# Side-chain replacements in a minibinder against an aminoglycoside phosphotransferase domain protein

The binder covers a loop-rich surface on an aminoglycoside phosphotransferase domain-containing protein from Actinomycetes. A hydrophobic patch of phenylalanine and valine lies among charged residues, and nearby helices contribute histidine and other polar side chains.

Target sequence: MEEFAGGTTTVVRIGSTVRRPVRAWSEATQWLLGRLAAAGVRGVPRRHGVDAQGREVLDFLPGEAGTDPVPEQARRDSALVSAAGLLRRVHDATAHLPDKAGHRWQLPAVEPVEVVCHGDFAPYNCVFDRGVTTGVFDFDAAHPGPRCWDLAHALYRFTPLSTVDSPPPAEQARRARLFLDSYGRSRDERQDVVDALGPRLASLVDFMHASAAAGDENFARHIAAGHADLYRRDIAHLTAHHELWARVVVG

The starting design is a helical minibinder of 68 residues: GPLSEAEIREQILVLRAAGAIDHFERFELVRLLARARGPAPREEARRVLERVAERDPAAAAEAEKLLR

Computed backbone of the complex, before any changes:
């Protein structure tokens, strides 16, 4: 649709692209998107430079969003399998690169650095079509780190391994195993992912509190609304089922 | 006229893809605009969207679409 306003009206979506503000970490995310394009990774936004208003221009990915409620197609094993494959391709695109840590990322690197993590690989950052995870967007949380760190978050969100609107623990374990099989993890490598679950979720709580303490009013509101308490409950859930994860997910 | 549920969800996705809203705001806007009924949820959503537009003026036009 053509713009009809007669002034300096700002729009964020035009056709198949969106405009995003340039942030302190935009150079890093643009570098990452360039590497994903060079590696031929499909299902991620391509970058289109900067518009006349100084905003970065990216693809708008088509498909059904994994929003609340998570759509039935996003709950299927096929969506889980395809999400694992997508994340693997995103990780592999940077695994060999020596300069991952040479960029100004929003989040600090996590040792050991193996890949660039997406940082928030979850249904709400994905689009789906006919039971397939066809794309992932929003690389603002990306940072160098180990595969297991990113896999832990992906499992928490995609299985999901939460206490809210989630399958029973046995089904959670089955789906987590399926994700890791589809991504391609050996038994020892799956143990690393399971070991990362608690610390990875705790890092979300730590980030919320640090942001609020630094004066971010938005995160202060999110904490007051109980969002940190939800994550703490889910950490307890993860801990309570540690032996199930070791037996079924790791094997 | 007023947006359909599908249009609301797509518009919220646009704001998310543009980085104008965070994960919690996306969740709240879907609840308030796509799932809830009545004037009180819409007025609560208005307040959220006004904060979004104030914080990110570039997204104001997209946020206003949700207030109509």
């Amino acid at each position: 649709m053509e713009e009809f306003a007669g002034g300096t009206t700002t729009v964020v979506r035009i056709g198949s692209t969106v405009r995003r503000p340039v942030r302190a970490w935009s150079e890093a995310t643009q570098w990452l998107l360039g590497r994903l394009a060079a590696a031929g990774v499909r299902g991620v936004p391509r970058r289109h430079g900067v518009d006349a208003q100084g905003r970065e221009v990216l693809d708008f990915l088509p498909g059904e969003a994994g929003t609340d409620p998570v759509p039935e197609q996003a709950r299927r094993d096929s969506a889980l399998v395809s999400a694992a494959g997508l994340l693997r391709r995103v990780h592999d695109a940077t695994a060999h690169l020596p300069d991952k840590a040479g960029h100004r990322w929003q989040l600090p690197a996590v040792e050991p650095v193996e890949v660039v993590c997406h940082g928030d690989f979850a249904p709400y950052n994905c689009v789906f079509d006919r039971g397939v995870t066809t794309g992932v967007f929003d690389f603002d949380a990306a940072h160098p780190g180990p595969r297991c760190w990113d896999l832990a978050h992906a499992l928490y969100r995609f299985t999901p391994l939460s206490t809210v609107d989630s399958p029973p623990p046995a089904e959670q374990a089955r789906r987590a195993r399926l994700f890791l099989d589809s991504y391609g993890r050996s038994r020892d490598e799956r143990q690393d992912v399971v070991d990362a679950l608690g610390p990875r979720l705790a890092s979300l709580v730590d980030f919320m509190h640090a942001s609020a303490a630094a004066g971010d009013e938005n995160f202060a509101r999110h904490i007051a609304a109980g969002h940190a308490d939800l994550y703490r409950r889910d950490i307890a859930h993860l801990t309570a089922h540690h032996e199930l994860w070791a037996r079924v997910v790791v094997g | 006229g007023p947006l359909s549920e599908a249009e609301i969800r797509e518009q919220i996705l646009v704001l998310r893809a543009a980085g104008a809203i965070d994960h919690f705001e996306r969740f709240e806007l879907v609840r308030l605009l796509a799932r809830a009924r009545g004037p009180a949820p819409r007025e609560e959503a208005r307040r959220v969207l006004e904060r979004v537009a104030e914080r990110d003026p570039a997204a104001a036009a997209e946020a206003e679409k949700l207030l109509r």

All structures and binding outcomes here are computed predictions, with no measured affinities behind them. Each variant is made from the working design, the best one so far, and compared with it. Replacements always refer to the binder.

## G19Q + A61N

G19, in the loop after helix 1, hydrogen-bonds through its backbone to target R23, while A61 in helix 4 grazes target T10. The pair is predicted to be very harmful. No reliable binding pose remains. The loop may need glycine's small size or flexibility, but this variant cannot separate the replacements.

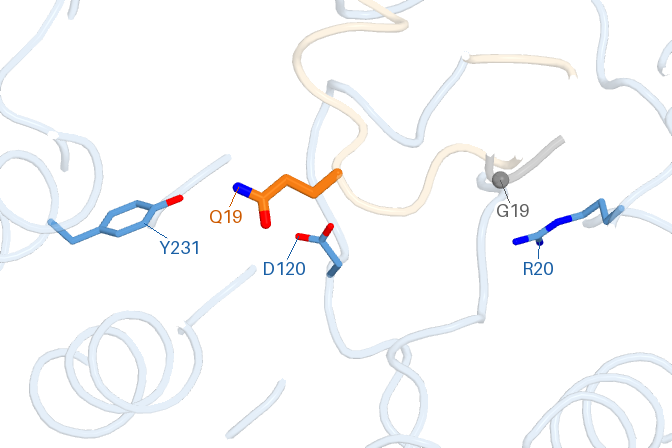
G19Q laid onto the working design's pose, with the old residue gray, the new one orange and target R20, D120 and Y231 blue. Throughout, dashed lines are the polar contacts of just the one model drawn; the text goes by what most predictions agree on, which may be fewer bonds.

## G19E + H23Y

Glutamate replaces the glycine that bonds to target R23, and tyrosine replaces H23, which rests against target Y124 from helix 2. The modelled interface deteriorates severely, and the binder cannot be placed with confidence. Both replacements add bulk, so either could cause crowding.

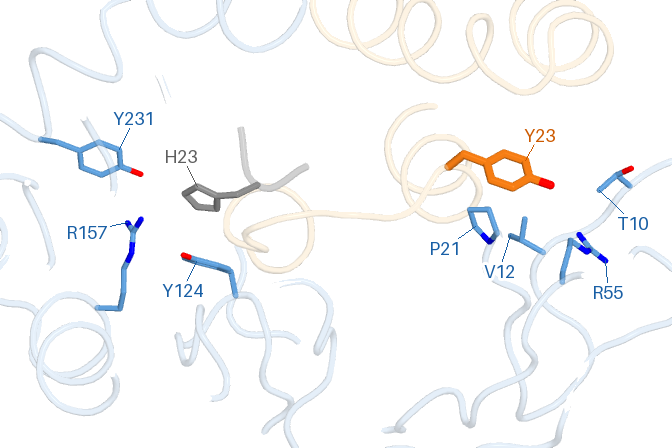
H23Y overlaid on the working design's pose, with target residues including Y124, R157 and Y231.

## E10W + V30K

E10 in helix 1 forms a salt bridge with target R13, and V30 in helix 2 lies against target D68. Together the replacements are predicted to be strongly harmful, leaving no dependable pose. Tryptophan cannot keep the salt bridge, a plausible cost, although the lysine may contribute.

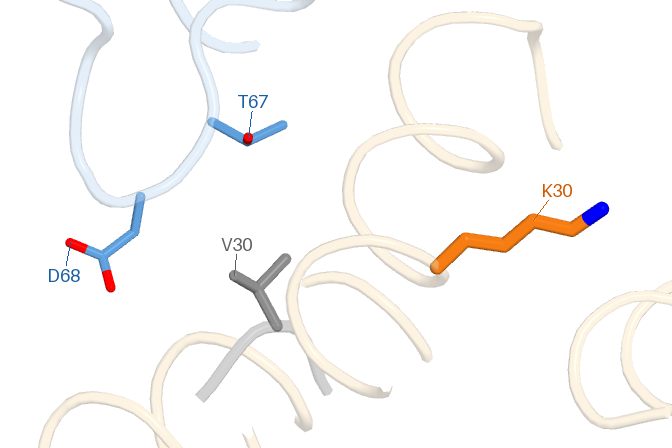
V30K superimposed on the working design's pose, with target T67 and D68.

## A58S

A58 in helix 4 lightly touches target T10, V12 and R55. Serine is predicted to be harmless. It keeps those glancing contacts, suggesting room for a hydroxyl group. Elsewhere, binder V30 leaves target D68, and binder R55 moves away from the like charge of target R221. With no clear gain, A58 stays.

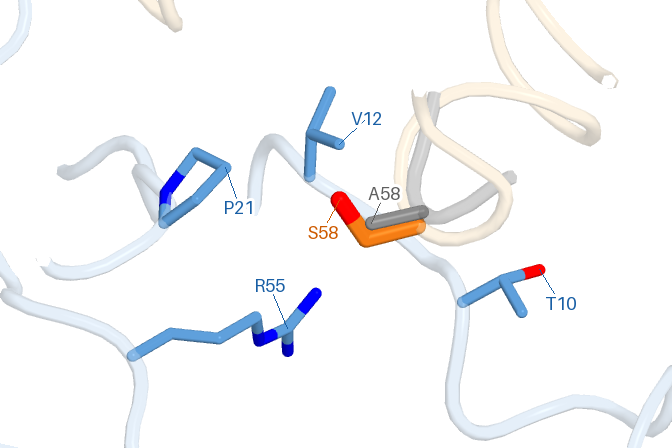
A58S with target T10, V12, P21 and R55.

## G19I

Only the loop glycine, with its backbone bond to target R23, changes here. The modelled interface deteriorates sharply, and no credible pose emerges. Losing glycine could therefore explain the glutamine and glutamate variants too: the turn probably needs either very little bulk or a backbone shape that glycine favors.

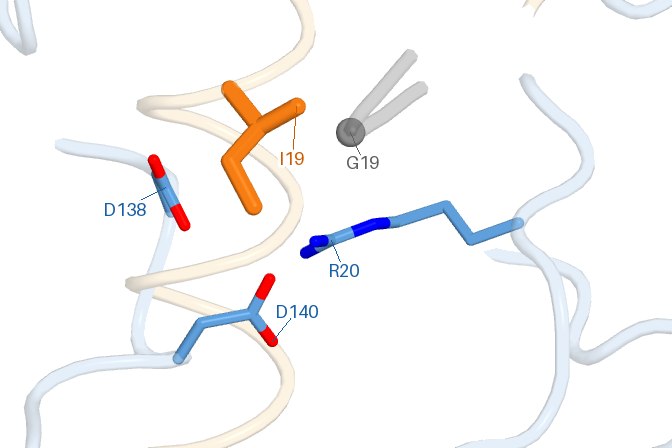
G19I laid onto the working design's pose, with target R20, D138 and D140.

## R9L + V14W

In helix 1, R9 hydrogen-bonds to the backbone of target D68, and V14 nestles against target R13 and F60. This combination is predicted to be very harmful. The binder's position becomes uncertain. Tryptophan may overfill the valine's space, but its effect is entangled with the loss of arginine.

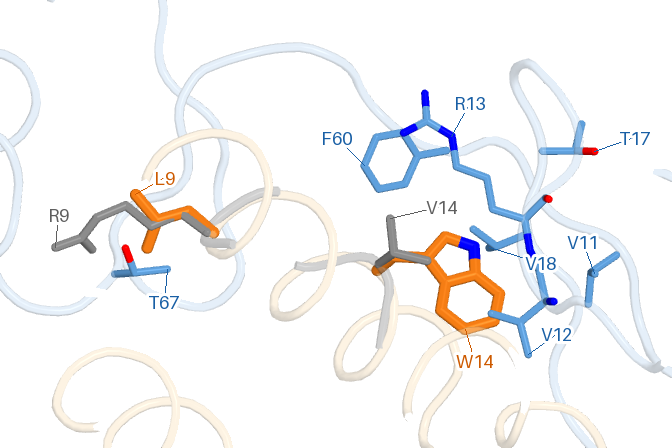
R9L + V14W overlaid on the working design's pose, with target residues including R13, F60 and T67.

## A18L + E25D

A18, at the end of helix 1, contacts target V12, while E25 in helix 2 brushes target N218 and H222. The modelled interface deteriorates greatly, with no trustworthy pose. Leucine may be too large, though shortening the acidic side chain could also matter.

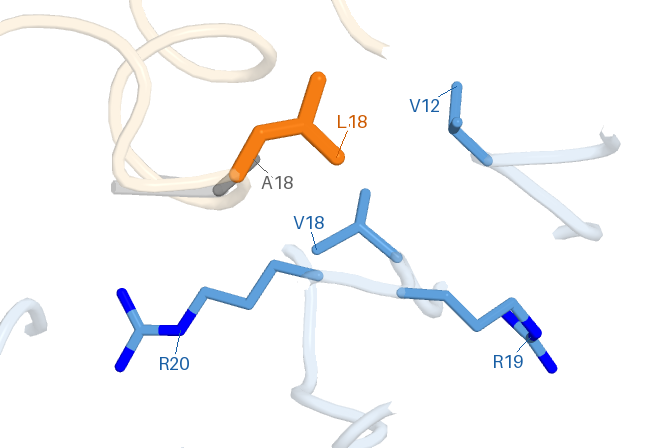
A18L with target V12, V18, R19 and R20.

## A18D

Aspartate takes the place of the alanine against target V12. Alone, it is predicted to be severely harmful, and the binder has no convincing placement. A larger, charged group is probably hard to accommodate at this nonpolar contact.

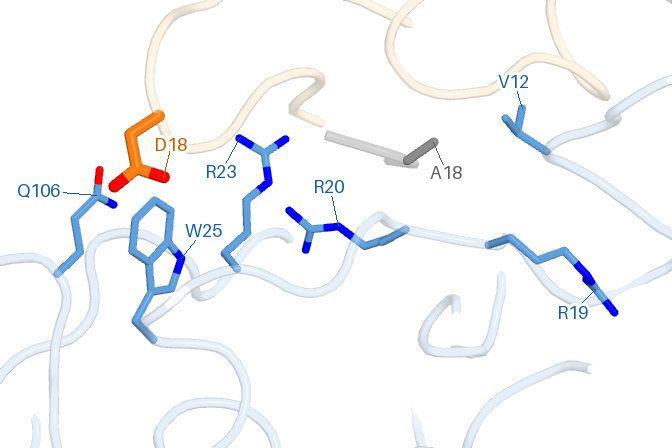
A18D superimposed on the working design's pose, with target residues including V12, R19, R20 and R23.

## A18W

The same methyl group beside target V12 now gives way to an aromatic side chain. The modelled interface deteriorates drastically, leaving no reliable pose. Since charged and hydrophobic replacements fare alike, size is the likeliest constraint.

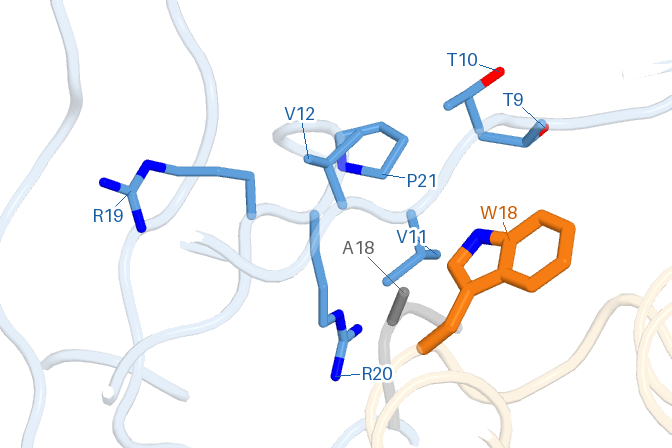
A18W with target residues including V12, R19, R20 and P21.

## E10W + L13T

E10 pairs with target R13, while L13, a helical turn away, lies against target F60, A65 and F137. Replacing both is predicted to be highly harmful. No pose can be trusted. Removing a salt bridge and shrinking a hydrophobic contact could each destabilize the docking of helix 1.

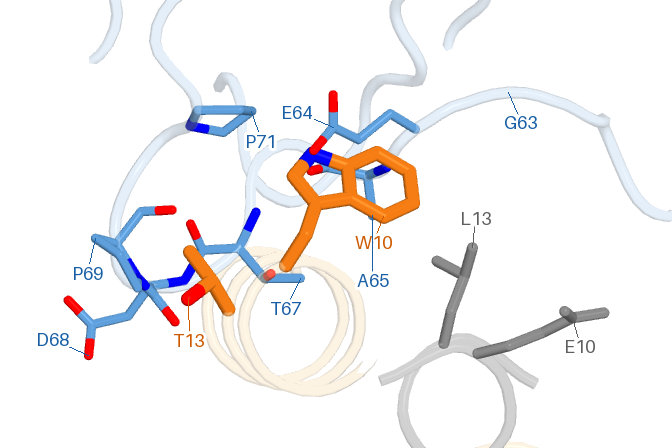
E10W + L13T laid onto the working design's pose, with target residues including A65, T67 and D68.

## D56L + A58Y

D56, in the loop before helix 4, skims target P21, and A58 skims target T10, V12 and R55. The modelled interface deteriorates badly, and the pose becomes uncertain. Such light contacts do not explain the loss, although crowding by tyrosine or a disturbed loop might.

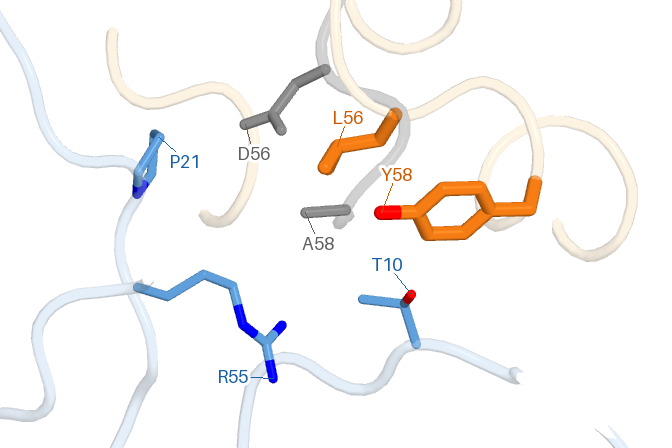
D56L + A58Y overlaid on the working design's pose, with target T10, P21 and R55.

## G19E + D22H

Both positions lie in the loop joining helices 1 and 2, where G19 hydrogen-bonds to target R23, and D22 to target N218 and H222. The variant is predicted to be very harmful and lacks a credible pose. Removing glycine may be sufficient, so the histidine's effect remains unknown.

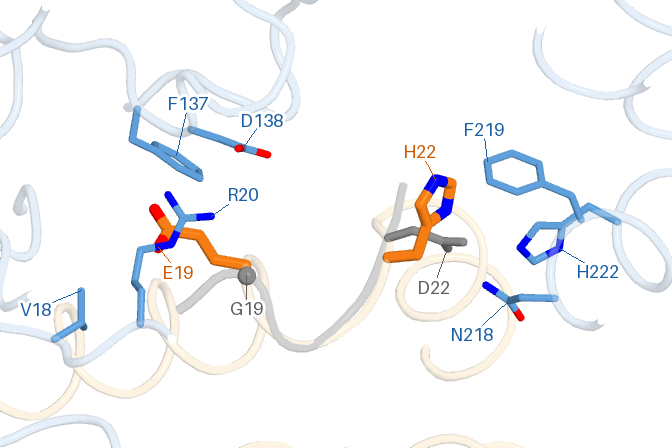
G19E + D22H superimposed on the working design's pose, with target residues including R20, N218 and H222.

## A17Q

A17 in helix 1 sits against target V18, F60 and F137. With glutamine, the modelled interface improves. Q17 contacts target F60, L61 and F137, hydrogen-bonds to the backbone of target L61, and bonds through its own backbone to target R20. Binder E62 also gains contact with target V11. Glutamine probably suits the site because its methylene groups cover hydrophobic surface while its amide reaches a backbone partner. A17Q enters the working design.

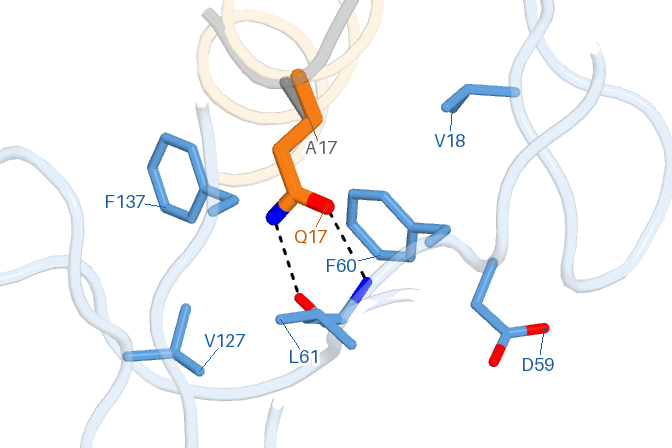
A17Q with target residues including V18, F60, L61 and F137.

## A18Q + A63M

A18 touches target V12, whereas A63 in helix 4 has no persistent target contact. This pair is predicted to be strongly harmful, with no dependable pose. Crowding at position 18 would agree with the other variants there, though an effect of methionine cannot be excluded.

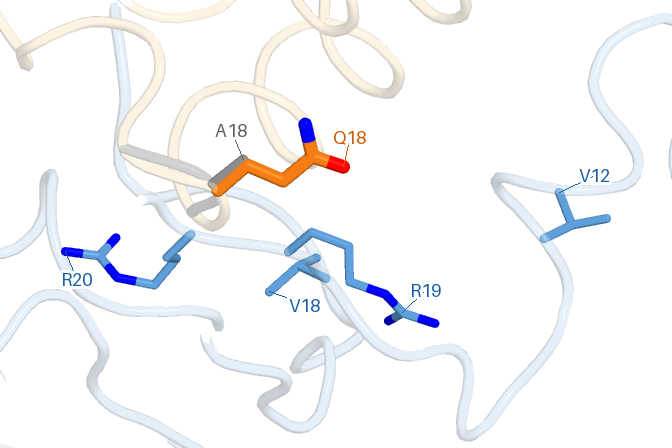
A18Q with target V12, V18, R19 and R20.

## R26Q + F27D

In helix 2 of the working design, R26 contacts target T67 and Y124 and hydrogen-bonds to the latter's backbone. F27 rests on target D68. The double replacement is predicted to be helpful. Q26 retains the contact with target T67, while D27 stays against target D68 and adds a hydrogen bond to its backbone.

Some interactions disappear: position 26 leaves target Y124, binder L13 leaves target A65, and target D68 loses its backbone bond with binder R9 and its salt bridge with binder R35. Smaller polar residues may suit this target loop well enough to outweigh those losses, but neither replacement can be credited alone. Both are carried forward.

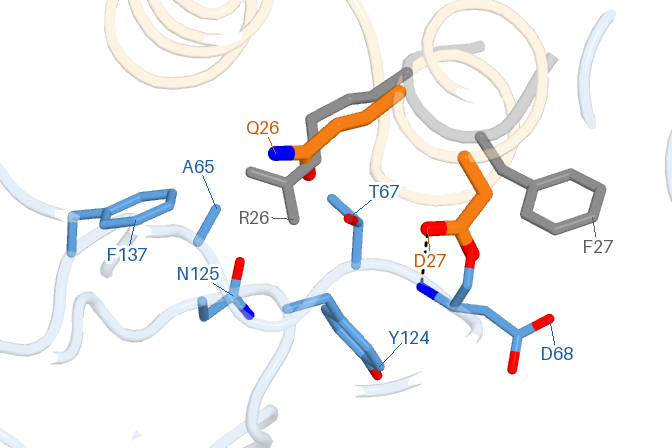
R26Q + F27D with target residues including T67, D68 and Y124.

## E62I

E62 in helix 4 contacts target V11 and V12 and hydrogen-bonds to the backbone of target V12 and R13. The modelled interface holds about steady. Isoleucine keeps only the contact with target V12, suggesting that the hydrogen bonds add little net benefit or that nonpolar packing compensates. The working design retains E62.

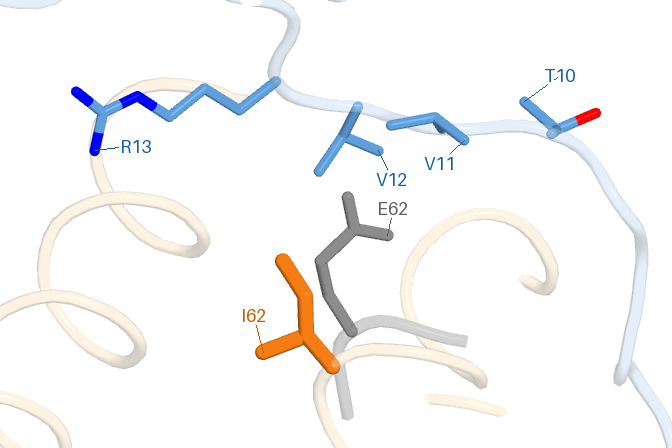
E62I with target T10, V11, V12 and R13.

## H23Q + P41D

H23 lies against target Y124, and P41 in helix 3 makes no lasting target contact. These replacements are predicted to be harmless. Q23 keeps the contact and adds a hydrogen bond to target Y124, while D41 remains uninvolved. Glutamine appears to be an adequate substitute for histidine, but the pair brings no clear gain and is not kept.

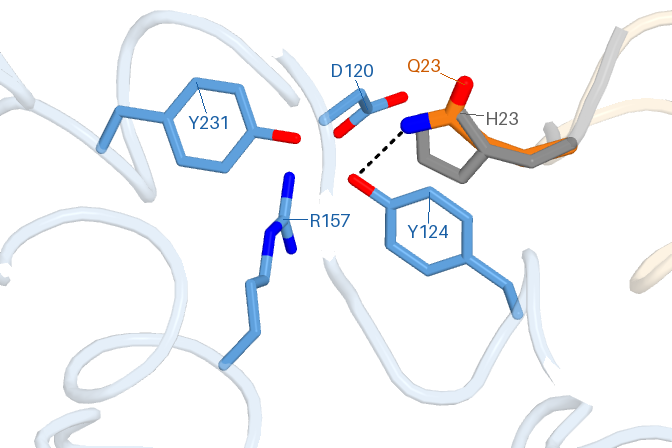
H23Q with target D120, Y124, R157 and Y231.

## E25L

E25 makes only glancing contact with target N218 in the working design. With leucine, the modelled interface deteriorates greatly. L25 has no stable target contact, and the binder shifts. Binder L13 gains target V127, and binder R31 forms a salt bridge with target D68. However, binder D22 and R35 lose their packing against target H222 and P69, respectively, and binder R55 loses its hydrogen bond to target N218. Glutamate may help orient the binder indirectly, and it stays.

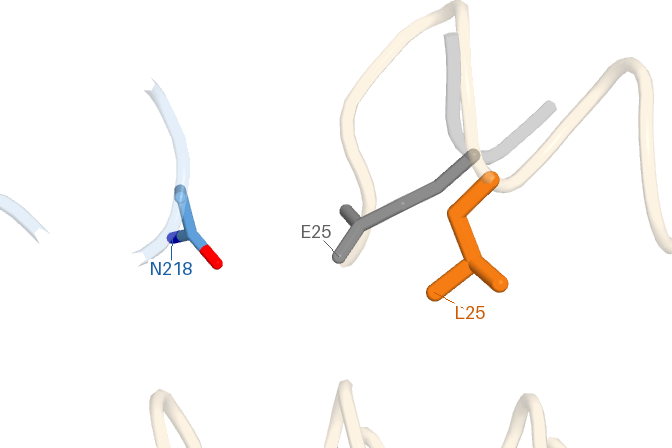
E25L with target N218.

## A17Q + R26Q + F27D

The best design carries these replacements together. Its interface is modelled with confidence and is predicted to be far better than that of the starting design.

Final sequence: GPLSEAEIREQILVLRQAGAIDHFEQDELVRLLARARGPAPREEARRVLERVAERDPAAAAEAEKLLR

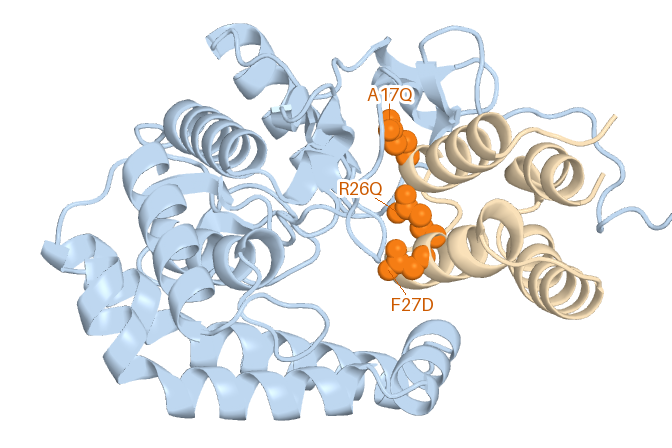
The final complex, with the target pale blue, the binder pale orange and the side chains that differ from the start as orange spheres.

## What the target wants from a binder

The predictions favor a first helix that covers target F60 and F137, using medium-sized hydrophobic residues at binder positions 13 and 14 and a glutamine at 17 that reaches the backbone of target L61. Salt bridges flank this patch, from binder E10 to target R13 and from binder R16 to target D138.

Along helix 2, they favor polar Q26 and D27 together against target T67 and D68. Binder D22 and F24 engage the region around target H222, though neither is tested alone. Histidine or glutamine at binder position 23 can meet target Y124, and serine at 58 or isoleucine at 62 is tolerated.

The predictions argue most clearly against enlarging binder A18 or replacing G19, and they favor glutamate over leucine at 25 despite its slight contact. Bulky aromatics at binder positions 10, 14 and 58 also warrant caution, although that evidence comes only from paired replacements.